User: The target is a transmembrane secretion effector from Bacillaceae: MTQALDVFIEYKIHEKYVKPYEESMKKIKERVQEVGASDFEWYEAADQPNLYVEMFKVKDYAAYEKIKSLRQDESESLTKDFAAYVAGGSSKVHCWAFKRKMI

The starting nanobody, numbered sequentially along its chain, is: EVKLVESGGGLVQPGGSLRLSCAASGFIEGLGVMGWYRQTPGKQRDLVADIFESGTTVYGDSVKGRFTISRDNTKNTVYLQMNSLKPEDTAVYYCAARRPGRGADTYWGQGTQVTVSS

Co-folded model of the target and the binder:
């Protein structure tokens, strides 16, 4: 119950790139799991076109920061292509890490 | 500081073919997406084809199966092979290039006219 984090990554995909974006998701999932992500889930917003959310767990804040840095590393072609799919570019890829609260 | 120069446009009969070229020069590092767009008078520029640094391609629906985009990284040149041309393909064709990073701008060429008419 301590220090594990729920990570959310939110972005919009340019309509013309939805198909290649979706085709890239298996590799994106594999890549973040290699660095420490678990329980990876992928969503399209029900009420906002082309908005997507990735959700997964990491064991601590260091793992979160590593994944966040990985998603911003444009020296890798997978990450560079992903940034090109995003409406508004990499600055519109929003990342949050949350501590789960209990009721 | 990126210059894009298009060539290869012209007049062709329906069913014909043309090959467009776009050579990039200047500060070309980081241009992760190059492509072609087309515009008819009074309308927005429509995607024809994009090619990503990875080789991934994206086509507009109306040109799939007829047009092929390719990229020669050694010449910093992108090509559009247009086959089975239709009168509806008549437009000014623009080369475009983008850096996908923060503050990314789209660079445009001057446009080249393609006319498909009997």

Model: All structures and effects on binding here are a prediction model's plausible guesses, not measurements.

User: The binder's T56 rests against target P20, and its G101 grazes target E74 and S90. Does T to S at position 56, with G to I at position 101, undermine what the binder does well?

Model: Yes, it is predicted to, so the start remains the parent sequence. The design has no reliable placement on the target, leaving the cause unclear.

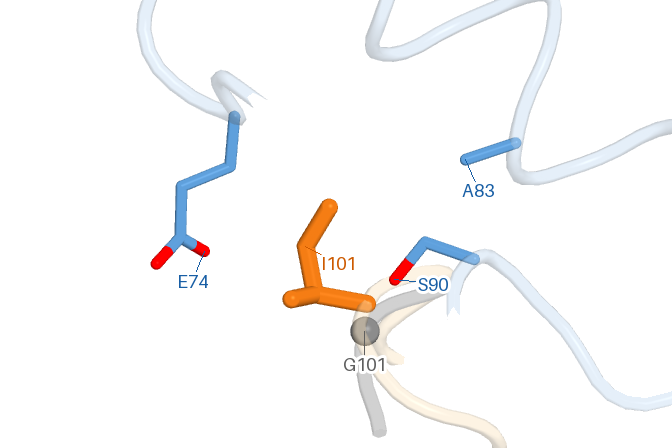
G to I at position 101 (old side chain gray, new orange), with target E74, A83 and S90 (blue). Here and below, any dashes link polar atoms that lie close in one sampled model; only those that persist from model to model count as bonds in the text.

User: Binder S54 hydrogen-bonds to target D81, near T56's contact with target P20. Predict the consequence of S to H at position 54 with T to E at position 56.

Model: Probably far weaker engagement, so both are dropped. No dependable pose emerges, but histidine may break the bond, and glutamate may repel D81.

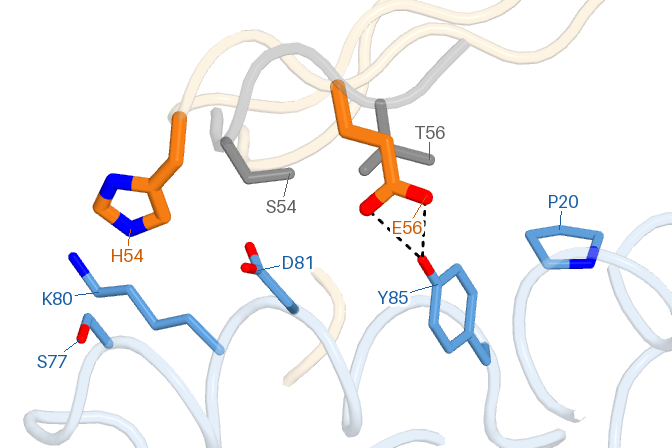
The changes to H54 and E56, with target P20, S77 and D81.

User: Binder D50 lies against target Y17 and hydrogen-bonds to it. Say we change D to S at position 50. Gain, loss or no real change?

Model: A predicted loss, so D50 stays. The pose is uncertain; serine may be too short to hold Y17.

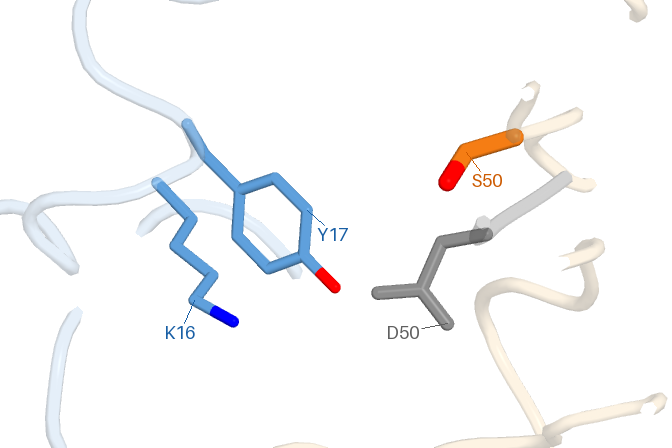
D to S at position 50, with target K16 and Y17.

User: Binder A104, in CDR3, makes no lasting contact. In the model, does A to D at position 104 tighten or loosen the complex?

Model: It tightens the modelled complex and joins the parent sequence. D104 meets target G88 and hydrogen-bonds to its backbone, probably anchoring CDR3 to that loop. Binder T56 also gains a hydrogen bond to target D81.

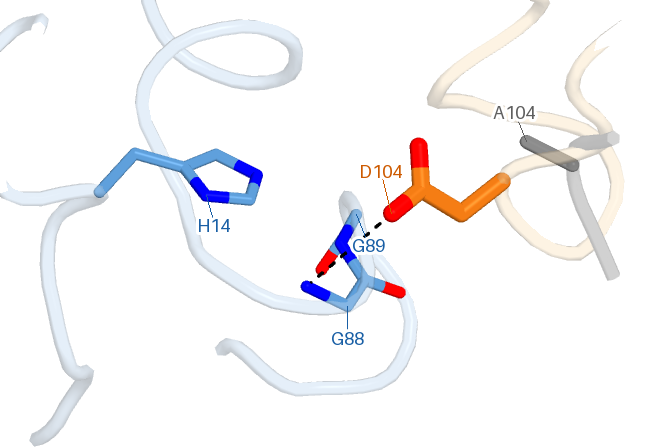
A to D at position 104, with target H14, G88 and G89.

User: Given that bond to D81, does T to V at position 56 push affinity up or down, in your opinion?

Model: Neither, it seems from the prediction, and the parent sequence stands. Valine only brushes target P20, D81 and Y85, suggesting that threonine's bond adds little.

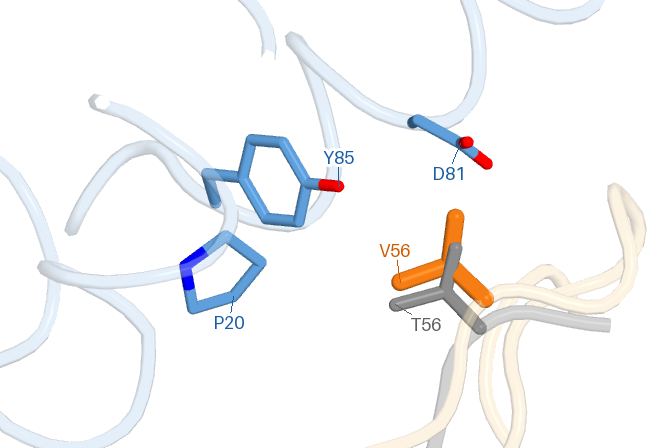
T to V at position 56, with target P20, D81 and Y85.

User: Binder D50 holds target Y17 and salt-bridges target K16. Binder F52 nestles among target Y17, D81, A84 and Y85, while binder R98 bonds to target A84's backbone, near K16's like charge. Do D to T at position 50, F to L at position 52 and R to M at position 98 undermine this?

Model: Yes, severely in the prediction, so none is kept. No convincing pose forms. Lost polar bonds may contribute, but no single change can be blamed.

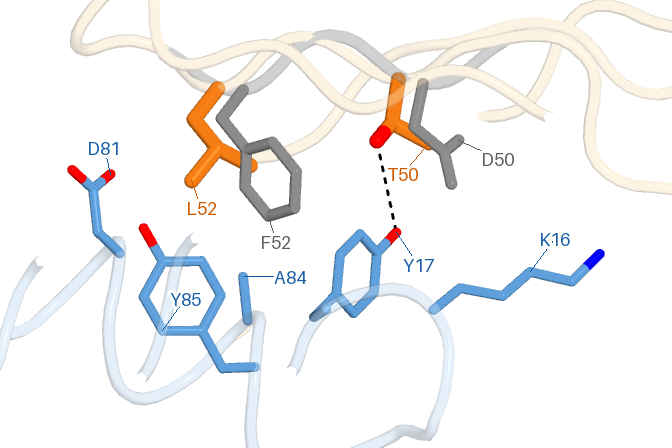
The changes to T50 and L52, with target K16, Y17 and Y85.

User: Binder L31 has no stable contact, while T56 and R98 bond to target D81 and A84, respectively. Predict the consequence of L to I at position 31, T to V at position 56 and R to L at position 98.

Model: Probably stronger engagement, and all three carry forward. I31 still lacks a partner, V56 and L98 only skim the target, and binder L47 leaves target K16. Binder G103 gains a backbone hydrogen bond with target G88. That bond, or less repulsion from K16, might help, but the credit cannot be assigned.

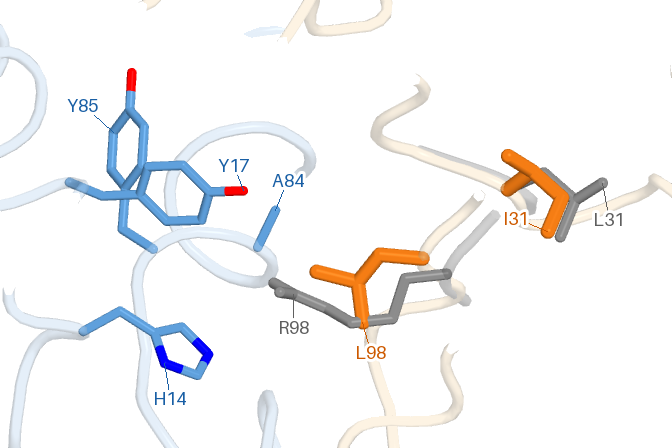
The changes to I31 and L98, with target H14, Y17 and A84.

User: Binder G32, in CDR1, has no consistent contact. Say we engineer G to V at position 32. Gain, loss or no real change?

Model: A predicted gain, giving a new parent sequence. V32 presses against target K80, plausibly covering the lysine's hydrocarbon stem. Binder L47 returns to target K16, though binder E53 stops packing against K80, and binder G103 and D104 lose bonds to target G88 and H14.

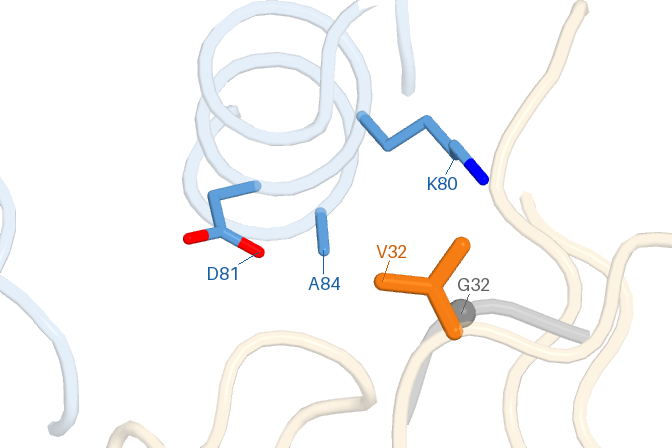
G to V at position 32, with target K80, D81 and A84.

User: Binder F52 still sits among target Y17, D81, A84 and Y85. Does F to L at position 52 alone tighten or loosen the modelled complex?

Model: It loosens the modelled complex and is set aside. The smaller leucine keeps D81 and Y85, and binder L98 slips off A84. Poorer packing probably outweighs a regained salt bridge between binder D50 and target K16.

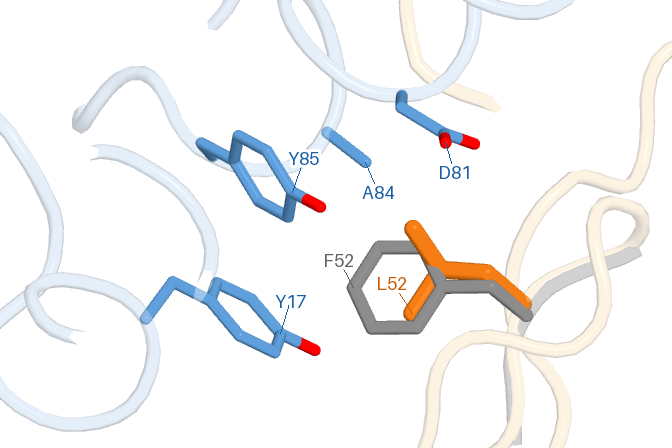
F to L at position 52, with target Y17, D81, A84 and Y85.

User: Binder F52 occupies that patch, V32 touches target K80, and G103 grazes target G88. Do V to W at position 32, F to N at position 52 and G to S at position 103 push affinity up or down?

Model: Far down, by prediction, so the parent sequence holds. The design finds no trustworthy pose. Tryptophan may crowd the helix and asparagine may be too polar, but neither is tested alone.

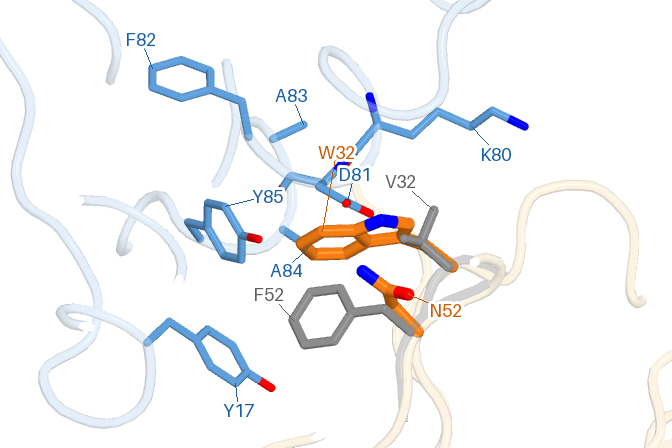
The changes to W32 and N52, laid onto the parent sequence's pose, with target Y17, K80 and Y85.

User: Binder L98 leans on target A84, which binder F52 also covers. Does F to L at position 52, with L to R at position 98, undermine what the parent sequence does well?

Model: No, it is predicted to build on it, and both carry forward. R98 hydrogen-bonds to target H14 and the backbones of target A84 and V86, while L52 reaches all of phenylalanine's partners. Binder D50 salt-bridges target K16, and binder P100 and D104 gain bonds to the backbones of target S90 and G88. Since leucine alone fares worse, arginine appears responsible, perhaps because it now finds these partners without crowding K16.

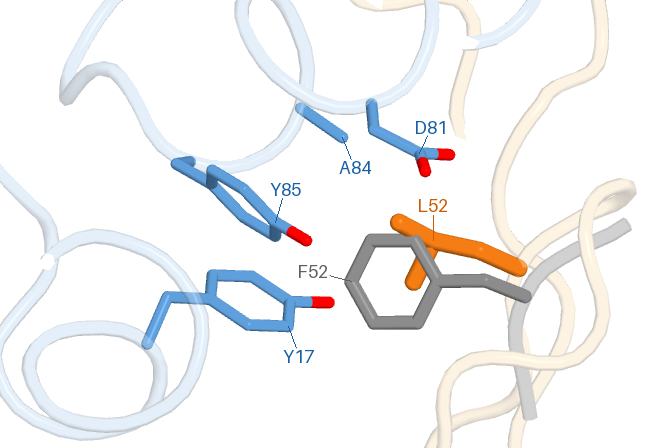
F to L at position 52, with target Y17, D81, A84 and Y85.

User: With binder L52 against target Y17, D81, A84 and Y85, predict the consequence of L to V at position 52.

Model: Probably weaker engagement, so leucine stays. Valine seems too short to reach either tyrosine. Binder V33 picks up A84, but binder R98 loses its bonds to target H14 and V86.

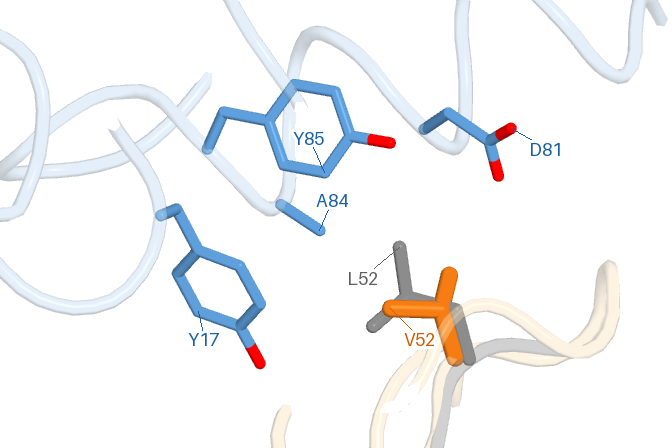
L to V at position 52, with target Y17, D81, A84 and Y85.

User: Binder R102 just brushes target S90. Say we change R to F at position 102. Gain, loss or no real change?

Model: No real change is predicted, and R102 remains. The ring finds no lasting contact.

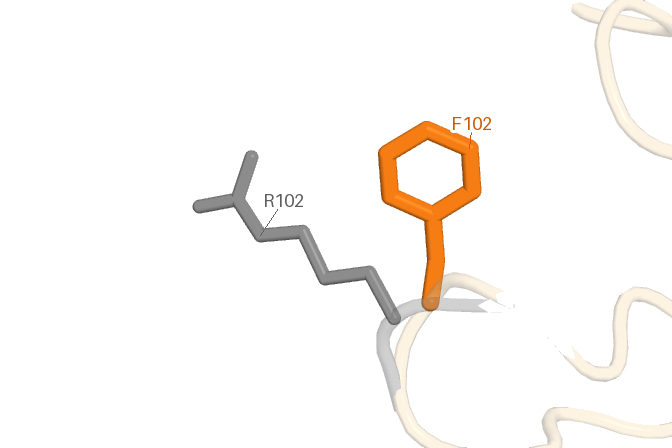
R to F at position 102, with no target residue near enough to draw.

User: From that same glancing contact, does R to L at position 102 tighten or loosen the modelled complex?

Model: Neither; the modelled complex is about the same, and the parent sequence stands. Leucine also finds no partner, suggesting that this side chain contributes little.

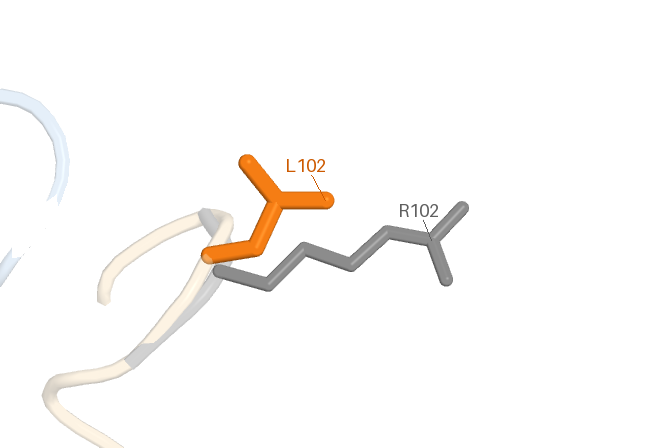
R to L at position 102, with no target residue in drawing range.

User: Binder E53 salt-bridges target K80, and G101 skims target E74 and S90. In your view, do E to T at position 53 and G to S at position 101 push affinity up or down?

Model: Down, in the prediction, so neither is kept. S101 hydrogen-bonds to E74, but the salt bridge disappears. Binder R98 also nears target K16, losing its bonds to target H14 and V86 and its packing against target A84. These losses probably outweigh the new bond.

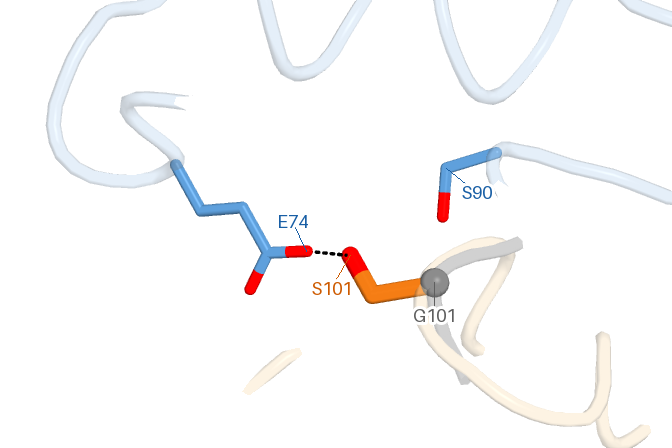
G to S at position 101, with target E74 and S90.

User: Binder E53 and G101 sit as before, and V56 grazes target P20, D81 and Y85. Do E to T at position 53, V to T at position 56 and G to R at position 101 undermine the parent sequence?

Model: Yes, greatly in the model, and all are dropped. T56 bonds to D81, but T53 hardly reaches target K80 and R101 only skims the target. Binder L52 loses Y85, and binder R98 again shifts toward target K16. The missing salt bridge is a recurring suspect, though never isolated.

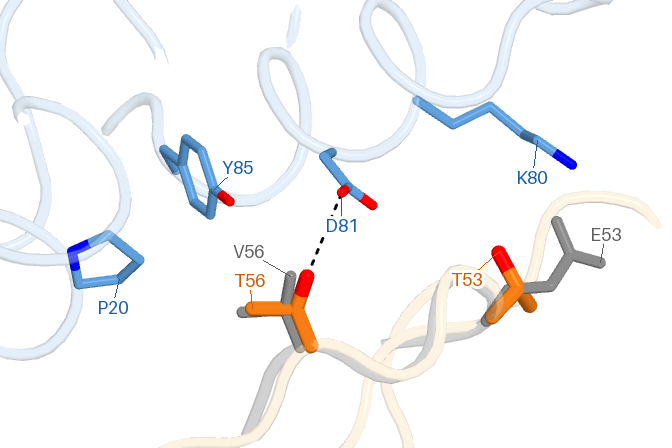
The changes to T53 and T56, with target P20, K80 and D81.

User: Binder S54 still hydrogen-bonds to target D81. Predict the consequence of S to H at position 54 alone.

Model: Probably far weaker engagement, so serine stays. Histidine settles against target S77 and gives up the D81 bond, suggesting that this spot suits a small hydrogen-bond donor.

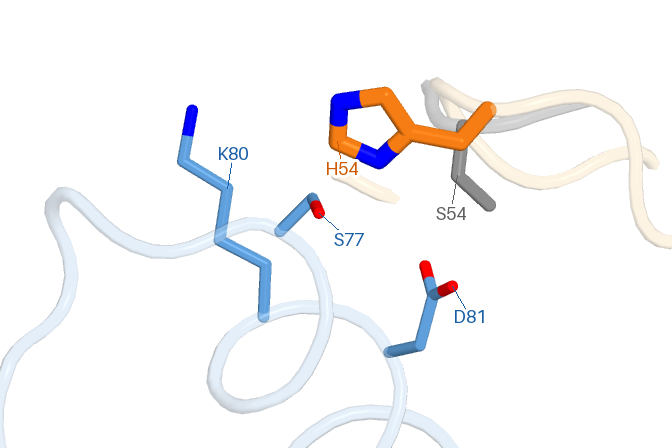
S to H at position 54, with target S77, K80 and D81.

User: Which design ranks best overall?

Model: The one carrying I31, V32, L52, V56 and D104, predicted to bind far better than the start, with a confidently modelled interface: EVKLVESGGGLVQPGGSLRLSCAASGFIEGIVVMGWYRQTPGKQRDLVADILESGVTVYGDSVKGRFTISRDNTKNTVYLQMNSLKPEDTAVYYCAARRPGRGDDTYWGQGTQVTVSS

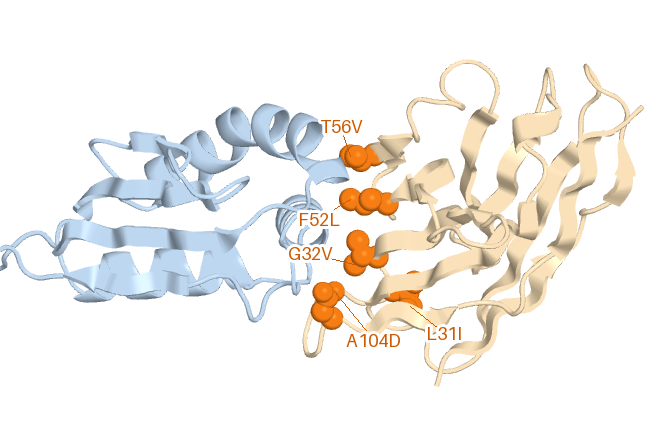
The final complex, target pale blue and binder pale orange, with side chains that differ from the start as orange spheres.

User: What does this target want from a binder?

Model: Along the target's helices, the predictions favor a sizeable hydrophobic residue at binder position 52, covering target Y17, A84 and Y85. Around it they favor an acid at 50 for target K16 and Y17, serine at 54 for target D81, and valine at 32, probably with an acid at 53, for target K80. Binder Y37, L47 and V58 also meet K16, though no design varies them.

In CDR3, they favor aspartate at 104 for the backbone of target G88 and G89, and arginine at 98 when it can reach target H14 and the nearby backbone, with binder P100 adding contact at target A83, A84 and S90. Binder position 102 is tolerant, and 56 accepts threonine or valine. The predictions argue against histidine at 54, serine at 50, a side chain shorter than leucine at 52 and, less certainly, losing the charge at 53.